# Minibinder designs against a bacterial SUI1-related protein

The target is a bacterial protein related to the translation initiation factor SUI1, and the sequence used here may be one domain of it. The site lies mostly on beta strands, with contributions from nearby loops and a helix.

Target sequence: MSKIVYSTDPALQKRCPRCKELEVSCTCAKAARVVEPPTVAKLRLEKSGRGGKTVTVIFDLPNDPAWLAELAGKLKKGCGVGGSAGEGRVEIQGDQREKLRELLPKLGFKTVKG

The starting design, a 65-residue minibinder: NNYKEEMYRMAAMIYLSLMRIKKYLKENGLLSEDIKIELDNAMSDVLMDFEDEEIEEIMKLVEEQ

Every effect described here comes from comparing how predicted interfaces score, so structures and outcomes alike are computed, not measured. Each design is made from the best one so far, called the parent, and judged against it. Substitutions always refer to the binder. The starting design cannot be placed on the target with confidence.

1. I37M and S44N, both in the binder's second helix, score about level with the parent. One swaps a branched hydrophobic side chain for a flexible one, and the other replaces a small hydroxyl with an amide. Neither design has a reliable placement, so there are no contacts to compare. The parent stays.

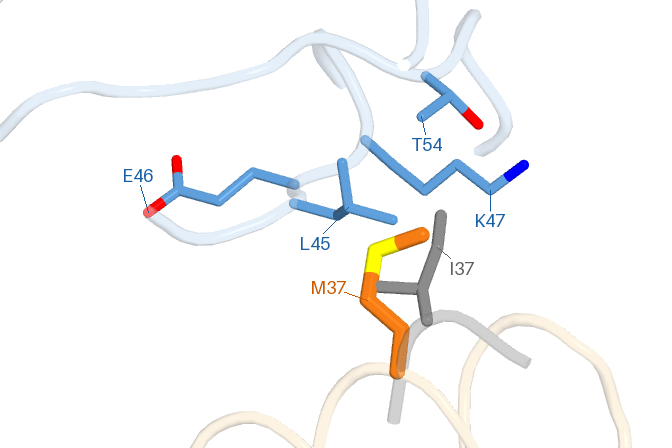
I37M near target Leu45, Glu46, Lys47 and Thr54, with the old side chain in gray, the new one in orange and target residues in blue. Each close-up shows one of several predicted models, with close polar atoms joined by dashes; the text follows the consensus of the predictions, so the two can differ.

2. E33R in the second helix and F50I in the following loop give a predicted loss and are dropped. The pair reverses a charge and removes an aromatic ring. With the binding geometry still uncertain, contacts cannot say which change matters.

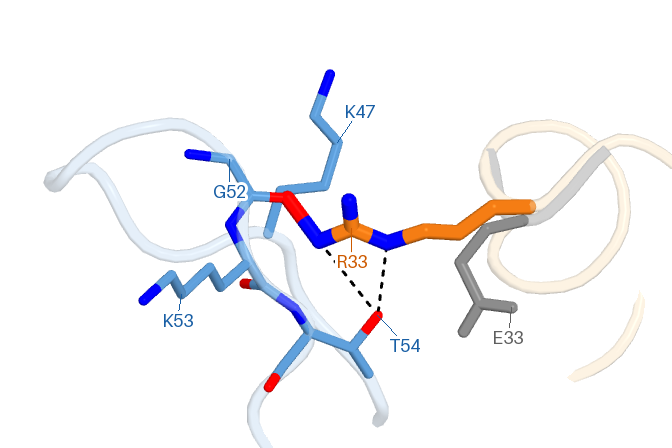
E33R beside target Lys47, Gly52, Lys53 and Thr54.

3. M48I, in the loop after the second helix, makes no appreciable difference and is not kept. The side chain stays hydrophobic but becomes shorter and branched, and the binder still finds no definite position on the target.

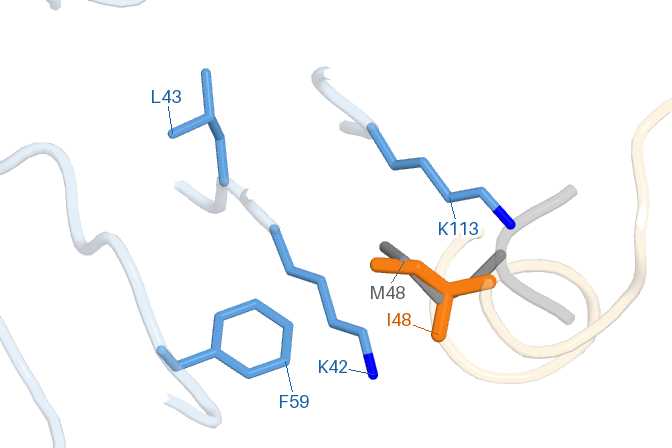
M48I with target Lys42, Leu43, Phe59 and Lys113.

4. With E33Y and I37N, the design scores below the parent. The second helix trades an acid for an aromatic ring and a hydrophobic side chain for a polar one. No trustworthy contacts are available to explain the loss, and the starting design remains the parent.

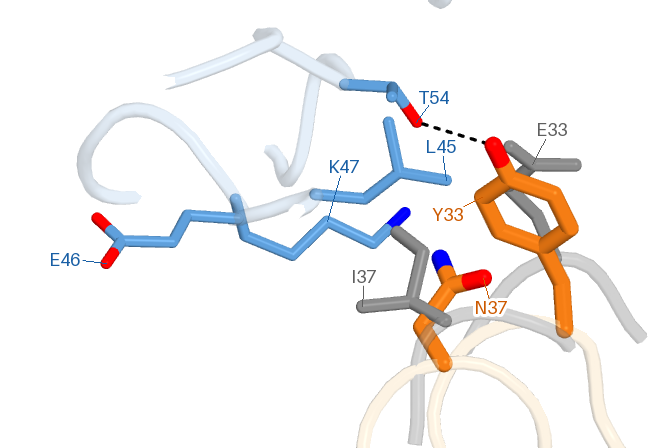
I37N and E33Y near target Leu45, Glu46, Lys47 and Thr54.

5. D52E, in the third helix, brings a predicted gain. The binder now has a credible placement, in which its Glu52 just grazes target Thr111. Glutamate carries the same charge as aspartate with one more methylene, so extra reach may help, although so light a contact hardly explains the result. This design becomes the parent.

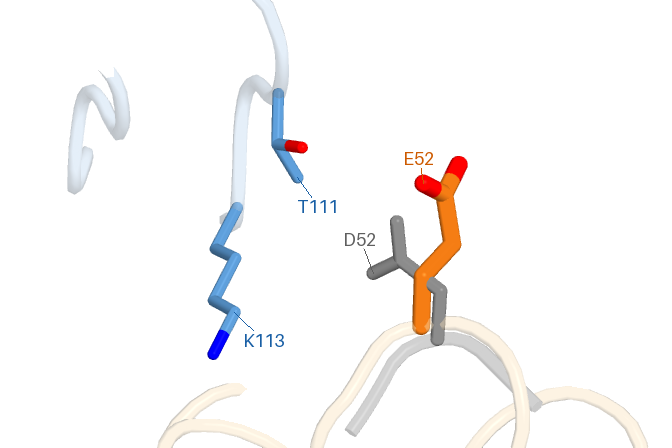
D52E beside target Thr111 and Lys113.

6. M48I, now on the Glu52 background, scores below the parent. The binder's Met48 rests against target Lys42, Phe59 and Lys113, and its backbone hydrogen-bonds to that last lysine. With isoleucine, the placement becomes uncertain again. Flexible methionine may fit this surface more easily in the present background, and it stays.

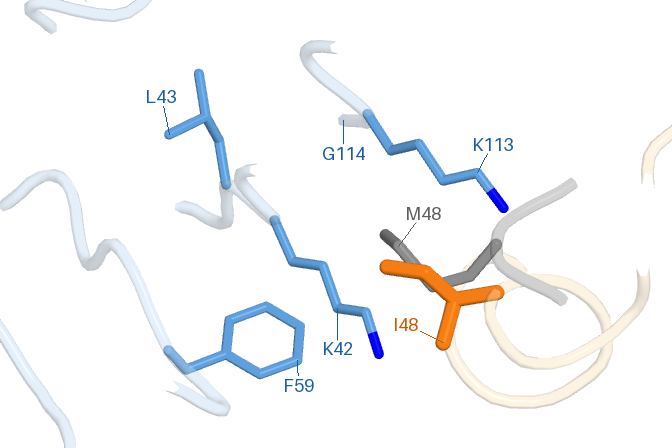
M48I among target Lys42, Leu43, Phe59, Lys113 and Gly114.

7. Combining L47Y with M48I yields a predicted gain. At the end of the binder's second helix, Leu47 has no lasting contact, whereas Tyr47 hydrogen-bonds to the backbone of Gly114, the last residue of the target sequence. Binder Ile48 keeps the packing against target Lys42 and Lys113 and the backbone bond, but not the contact with target Phe59. Binder Asp49 also gains a salt bridge to target Lys42, and binder Glu52 settles against target Thr111. Since M48I alone is a loss on the same parent, the tyrosine makes the difference, perhaps by anchoring the adjacent loop. Both substitutions carry forward.

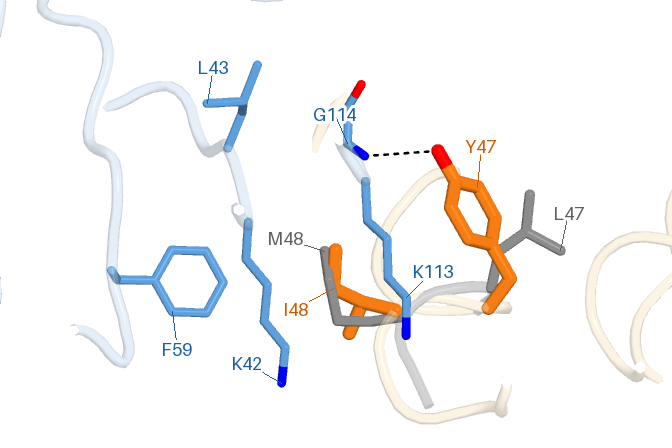
M48I and L47Y with target Lys42, Leu43, Phe59, Lys113 and Gly114.

8. I37A and N41T together score far below the parent. In the parent's second helix, Ile37 lies against target Leu45, Lys47 and Thr54, while Asn41 touches target Arg44 and hydrogen-bonds to the backbone of target Leu45. The new design has no dependable placement. Both shorter side chains may fall short of their partners, but their effects cannot be separated. Neither is kept.

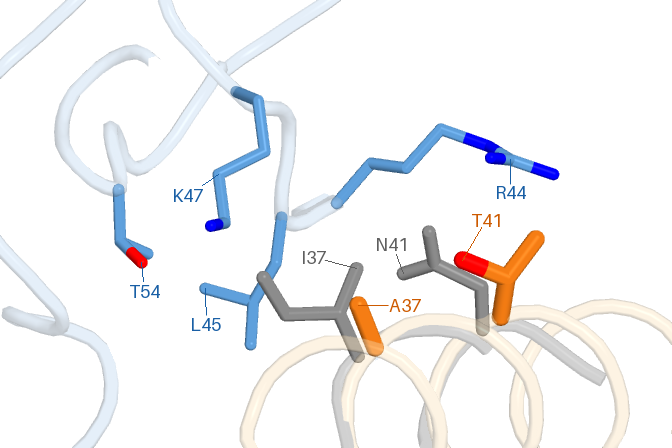
I37A and N41T laid onto the parent's pose, with target Arg44, Leu45, Lys47 and Thr54.

9. D34P with I37M produces a large predicted loss and is discarded. The parent's Asp34 forms a salt bridge with target Lys47, next to the packing made by binder Ile37, and after the change the complex is no longer confidently modelled. Proline removes the charge and can distort a helix, though the methionine could also be responsible.

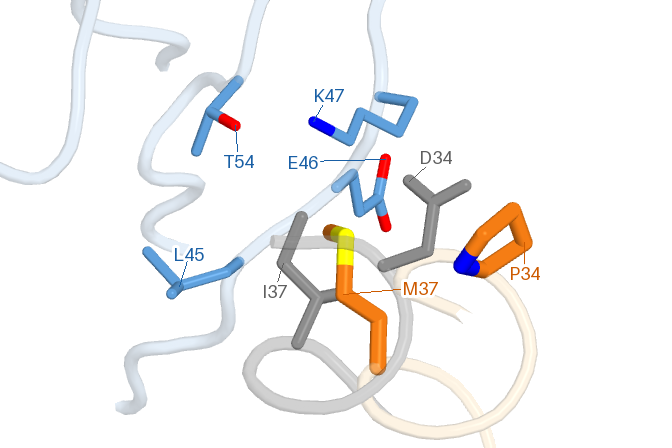
I37M and D34P near target Leu45, Glu46, Lys47 and Thr54.

10. The design carrying I37R and I48E falls far below the parent. Both isoleucines make nonpolar contacts, the first around target Leu45 and the second with target Lys42 and Lys113. Charged replacements leave the binder without a clear position. A lysine offers a hydrocarbon stem as well as a charged tip, which may be why nearby lysines do not guarantee a home for glutamate, but neither substitution is tested alone. The parent stands.

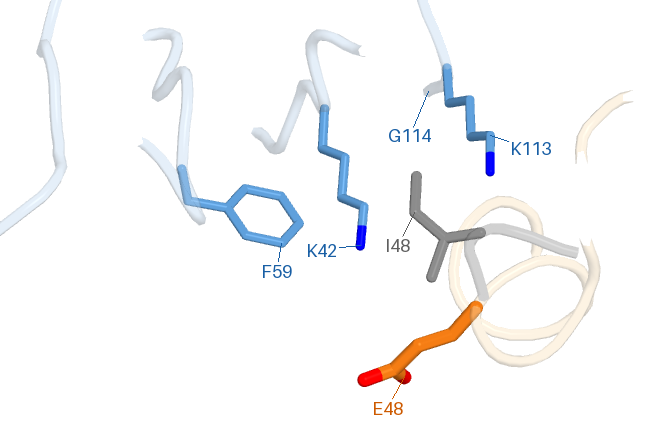
I48E laid onto the parent's pose, with target Lys42, Phe59, Lys113 and Gly114.

11. D40N, midway along the second helix, is a predicted loss. Binder Asp40 leans on target Arg97 and forms a salt bridge with it, while the asparagine holds no steady contact. Binder Glu33 also loses its hydrogen bond to target Thr54, and binder Lys36 parts from target Asp95 and Arg97. Because the amide is nearly the same size as the acid, the negative charge is probably what counts. The aspartate is retained.

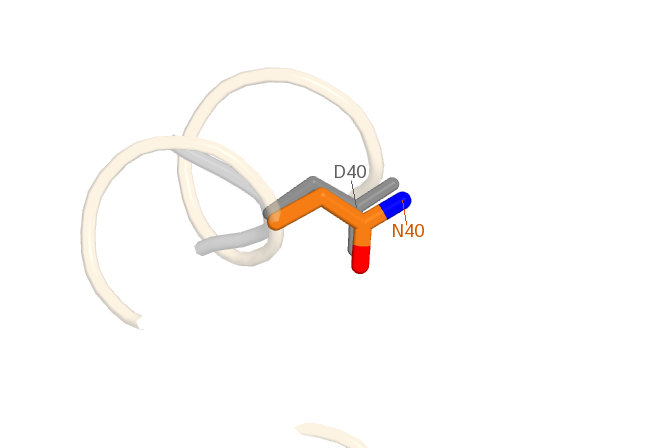
D40N with the parent laid onto the new pose and no target residue near enough to be drawn.

12. On its own, I37M scores far below the parent. The methionine still meets target Leu45 and Lys47, but touches target Glu46 in place of Thr54. Binder Glu33 and Lys36 lose the same contacts as in design 11. Hydrophobic character alone seems insufficient, and the longer, unbranched chain may shift the helix. The lack of change in design 1 may reflect a parent with no settled interface to disturb. Isoleucine stays.

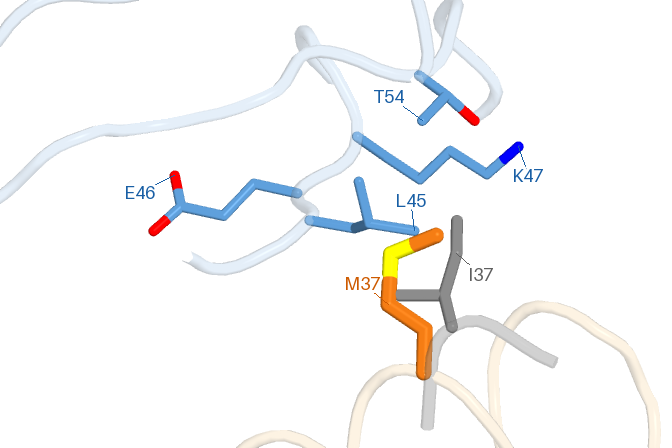
I37M against target Leu45, Glu46, Lys47 and Thr54.

13. D49G and E52D lead to a predicted loss and are set aside. Glycine removes the binder loop's salt bridge to target Lys42. Binder Asp52 preserves the hydrogen bond and packing with target Thr111 and even adds a salt bridge to target Lys113. The missing loop charge or a looser backbone could outweigh that addition, but design 5 also favors glutamate at position 52, so either substitution may contribute.

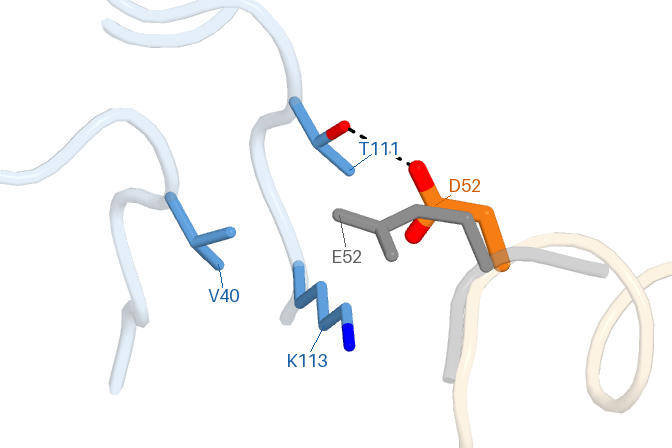
E52D with target Val40, Thr111 and Lys113.

14. Y47F causes a large predicted loss. Phenylalanine keeps the ring and lacks only the hydroxyl, yet the binder can no longer be placed reliably. This points to the hydrogen bond between binder Tyr47 and the backbone of target Gly114 as an important anchor. The tyrosine remains.

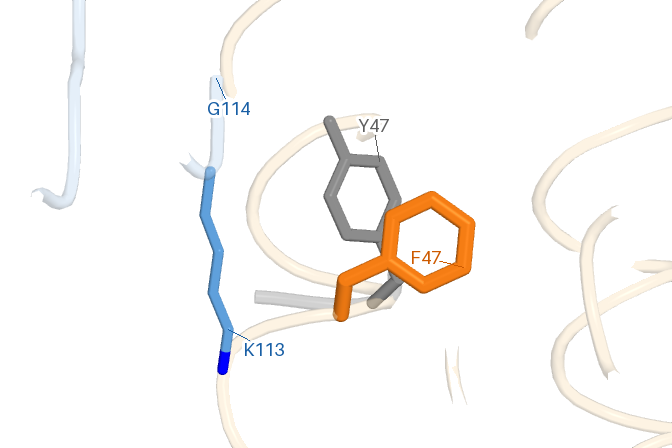
Y47F beside target Lys113 and Gly114.

15. I55E, in the third helix, scores far below the parent and is not adopted. Binder Ile55 lies along target Lys113. Glutamate could in principle pair with that lysine, but no convincing complex emerges. The likely reading is that this position needs nonpolar contact with the lysine's stem.

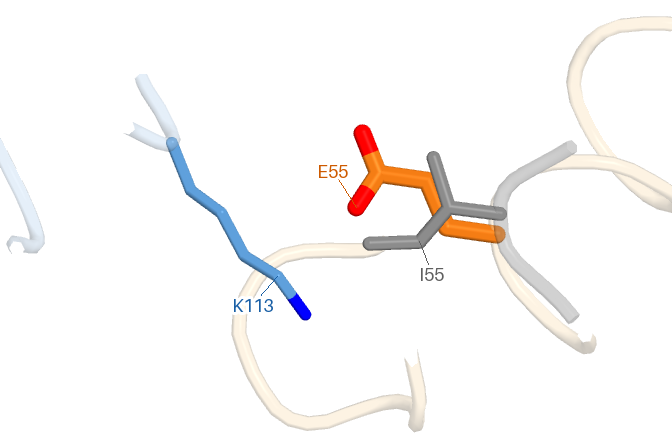
I55E next to target Lys113.

16. I37V leaves the design about even with the parent. Valine keeps the contact with target Leu45 and gives up those with target Lys47 and Thr54, while binder Asn41 picks up packing on the same leucine. Set beside design 12, this suggests that a compact, beta-branched hydrophobic shape matters more than touching every neighbor. The parent is unchanged.

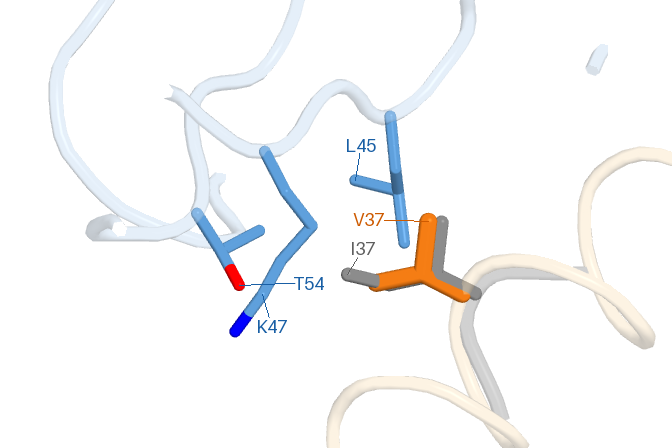
I37V with target Leu45, Lys47 and Thr54.

17. Pairing D45E with Y47L results in a large predicted loss. Binder Glu45 retains the salt bridge to target Arg44 and adds contact with target Phe59, but binder Leu47 loses the bond to target Gly114. Although binder Asp34 gains packing on target Lys47, the salt bridges to target Asp95 and Arg97 and the hydrogen bond to target Thr111 disappear. Design 14 makes the missing tyrosine the likelier cause, without clearing D45E. Both are dropped.

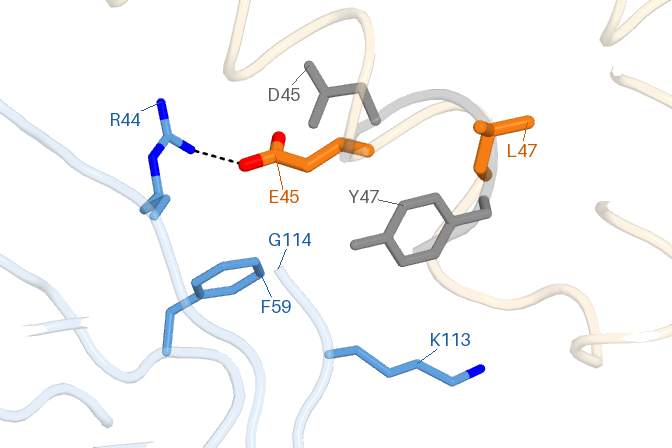
D45E and Y47L near target Arg44, Phe59, Lys113 and Gly114.

18. K36M and D49E score far above the parent. In the second helix, binder Lys36 pairs with target Asp95 but also sits close to the positive charge of target Arg97. Methionine gives up the pairing, removes that repulsion and packs against target Leu45. In the loop, binder Glu49 keeps the salt bridge to target Lys42, though it approaches the like charge of target Asp60. Binder Glu33 gains a salt bridge to target Lys47, and binder Ile37 loses touch with target Thr54. Relief of repulsion and new packing plausibly explain the gain, but neither substitution is isolated. Both carry forward.

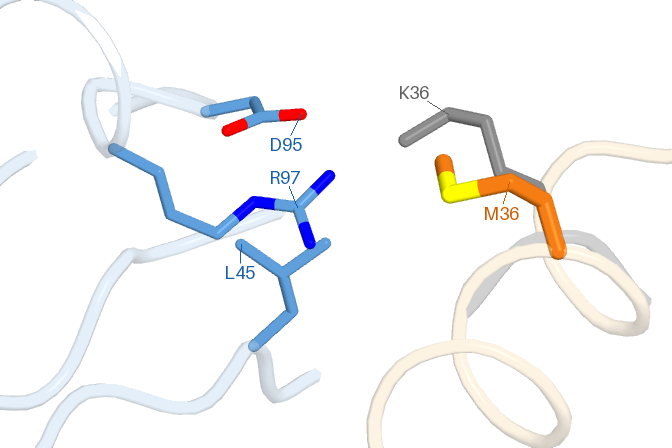
K36M among target Leu45, Asp95 and Arg97.

19. D40Q with E52H gives a large predicted loss. In the parent, Asp40 pairs with target Arg97 and Glu52 hydrogen-bonds to target Thr111. With both acids replaced, the binder's position is uncertain. The result agrees with the cost of neutralizing position 40 in design 11, though the histidine's share is unknown. Neither is kept.

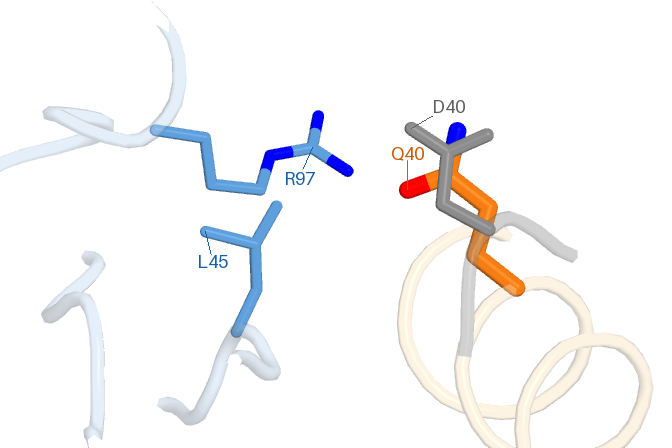
D40Q beside target Leu45 and Arg97.

Design 18 is the best overall. It carries K36M, L47Y, M48I, D49E and D52E, scores far above the starting design and has a confidently predicted interface.

Final sequence: NNYKEEMYRMAAMIYLSLMRIKKYLKENGLLSEDIMIELDNAMSDVYIEFEEEEIEEIMKLVEEQ

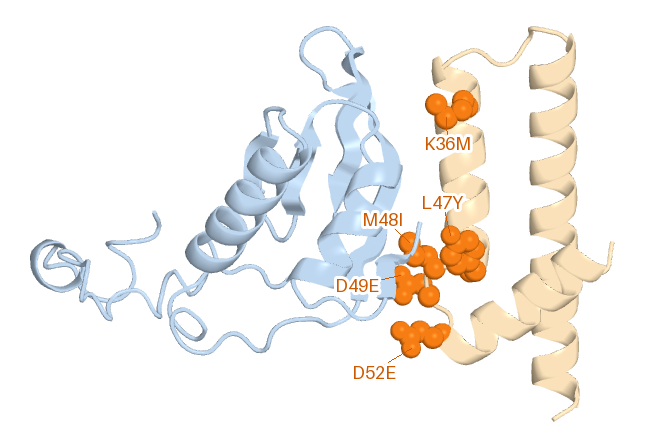
The whole final complex, with the target in pale blue, the binder in pale orange and side chains that differ from the start as orange spheres.

Against this largely basic site, the predictions favor a binder that combines acids, fitted hydrophobic side chains and hydrogen bonds involving the backbone. Single substitutions give the firmest support to four binder positions: tyrosine at 47 for the backbone of target Gly114, isoleucine or valine at 37 against target Leu45, isoleucine at 55 along target Lys113, and aspartate at 40 opposite target Arg97. Glutamate is also favored over aspartate at binder position 52, near target Thr111. Binder Met36 and Glu49 are favored as a pair, and Ile48 is supported only alongside Tyr47.

The rest of the modelled interface is less directly tested. Binder Glu33 and Asp34 pair with target Lys47, and binder Asp45 with target Arg44. Binder Asn41 hydrogen-bonds to the backbone of target Leu45, while the binder's backbone at 48 and 50 bonds to target Lys113.

The predictions disfavor removing the hydroxyl at binder position 47, placing methionine at 37, neutralizing 40 and, less certainly, putting a positive charge close to target Arg97. They also argue against adding an acid simply because a target lysine is near: where a hydrophobic side chain already lies along that lysine, as at binder position 55, they favor keeping it.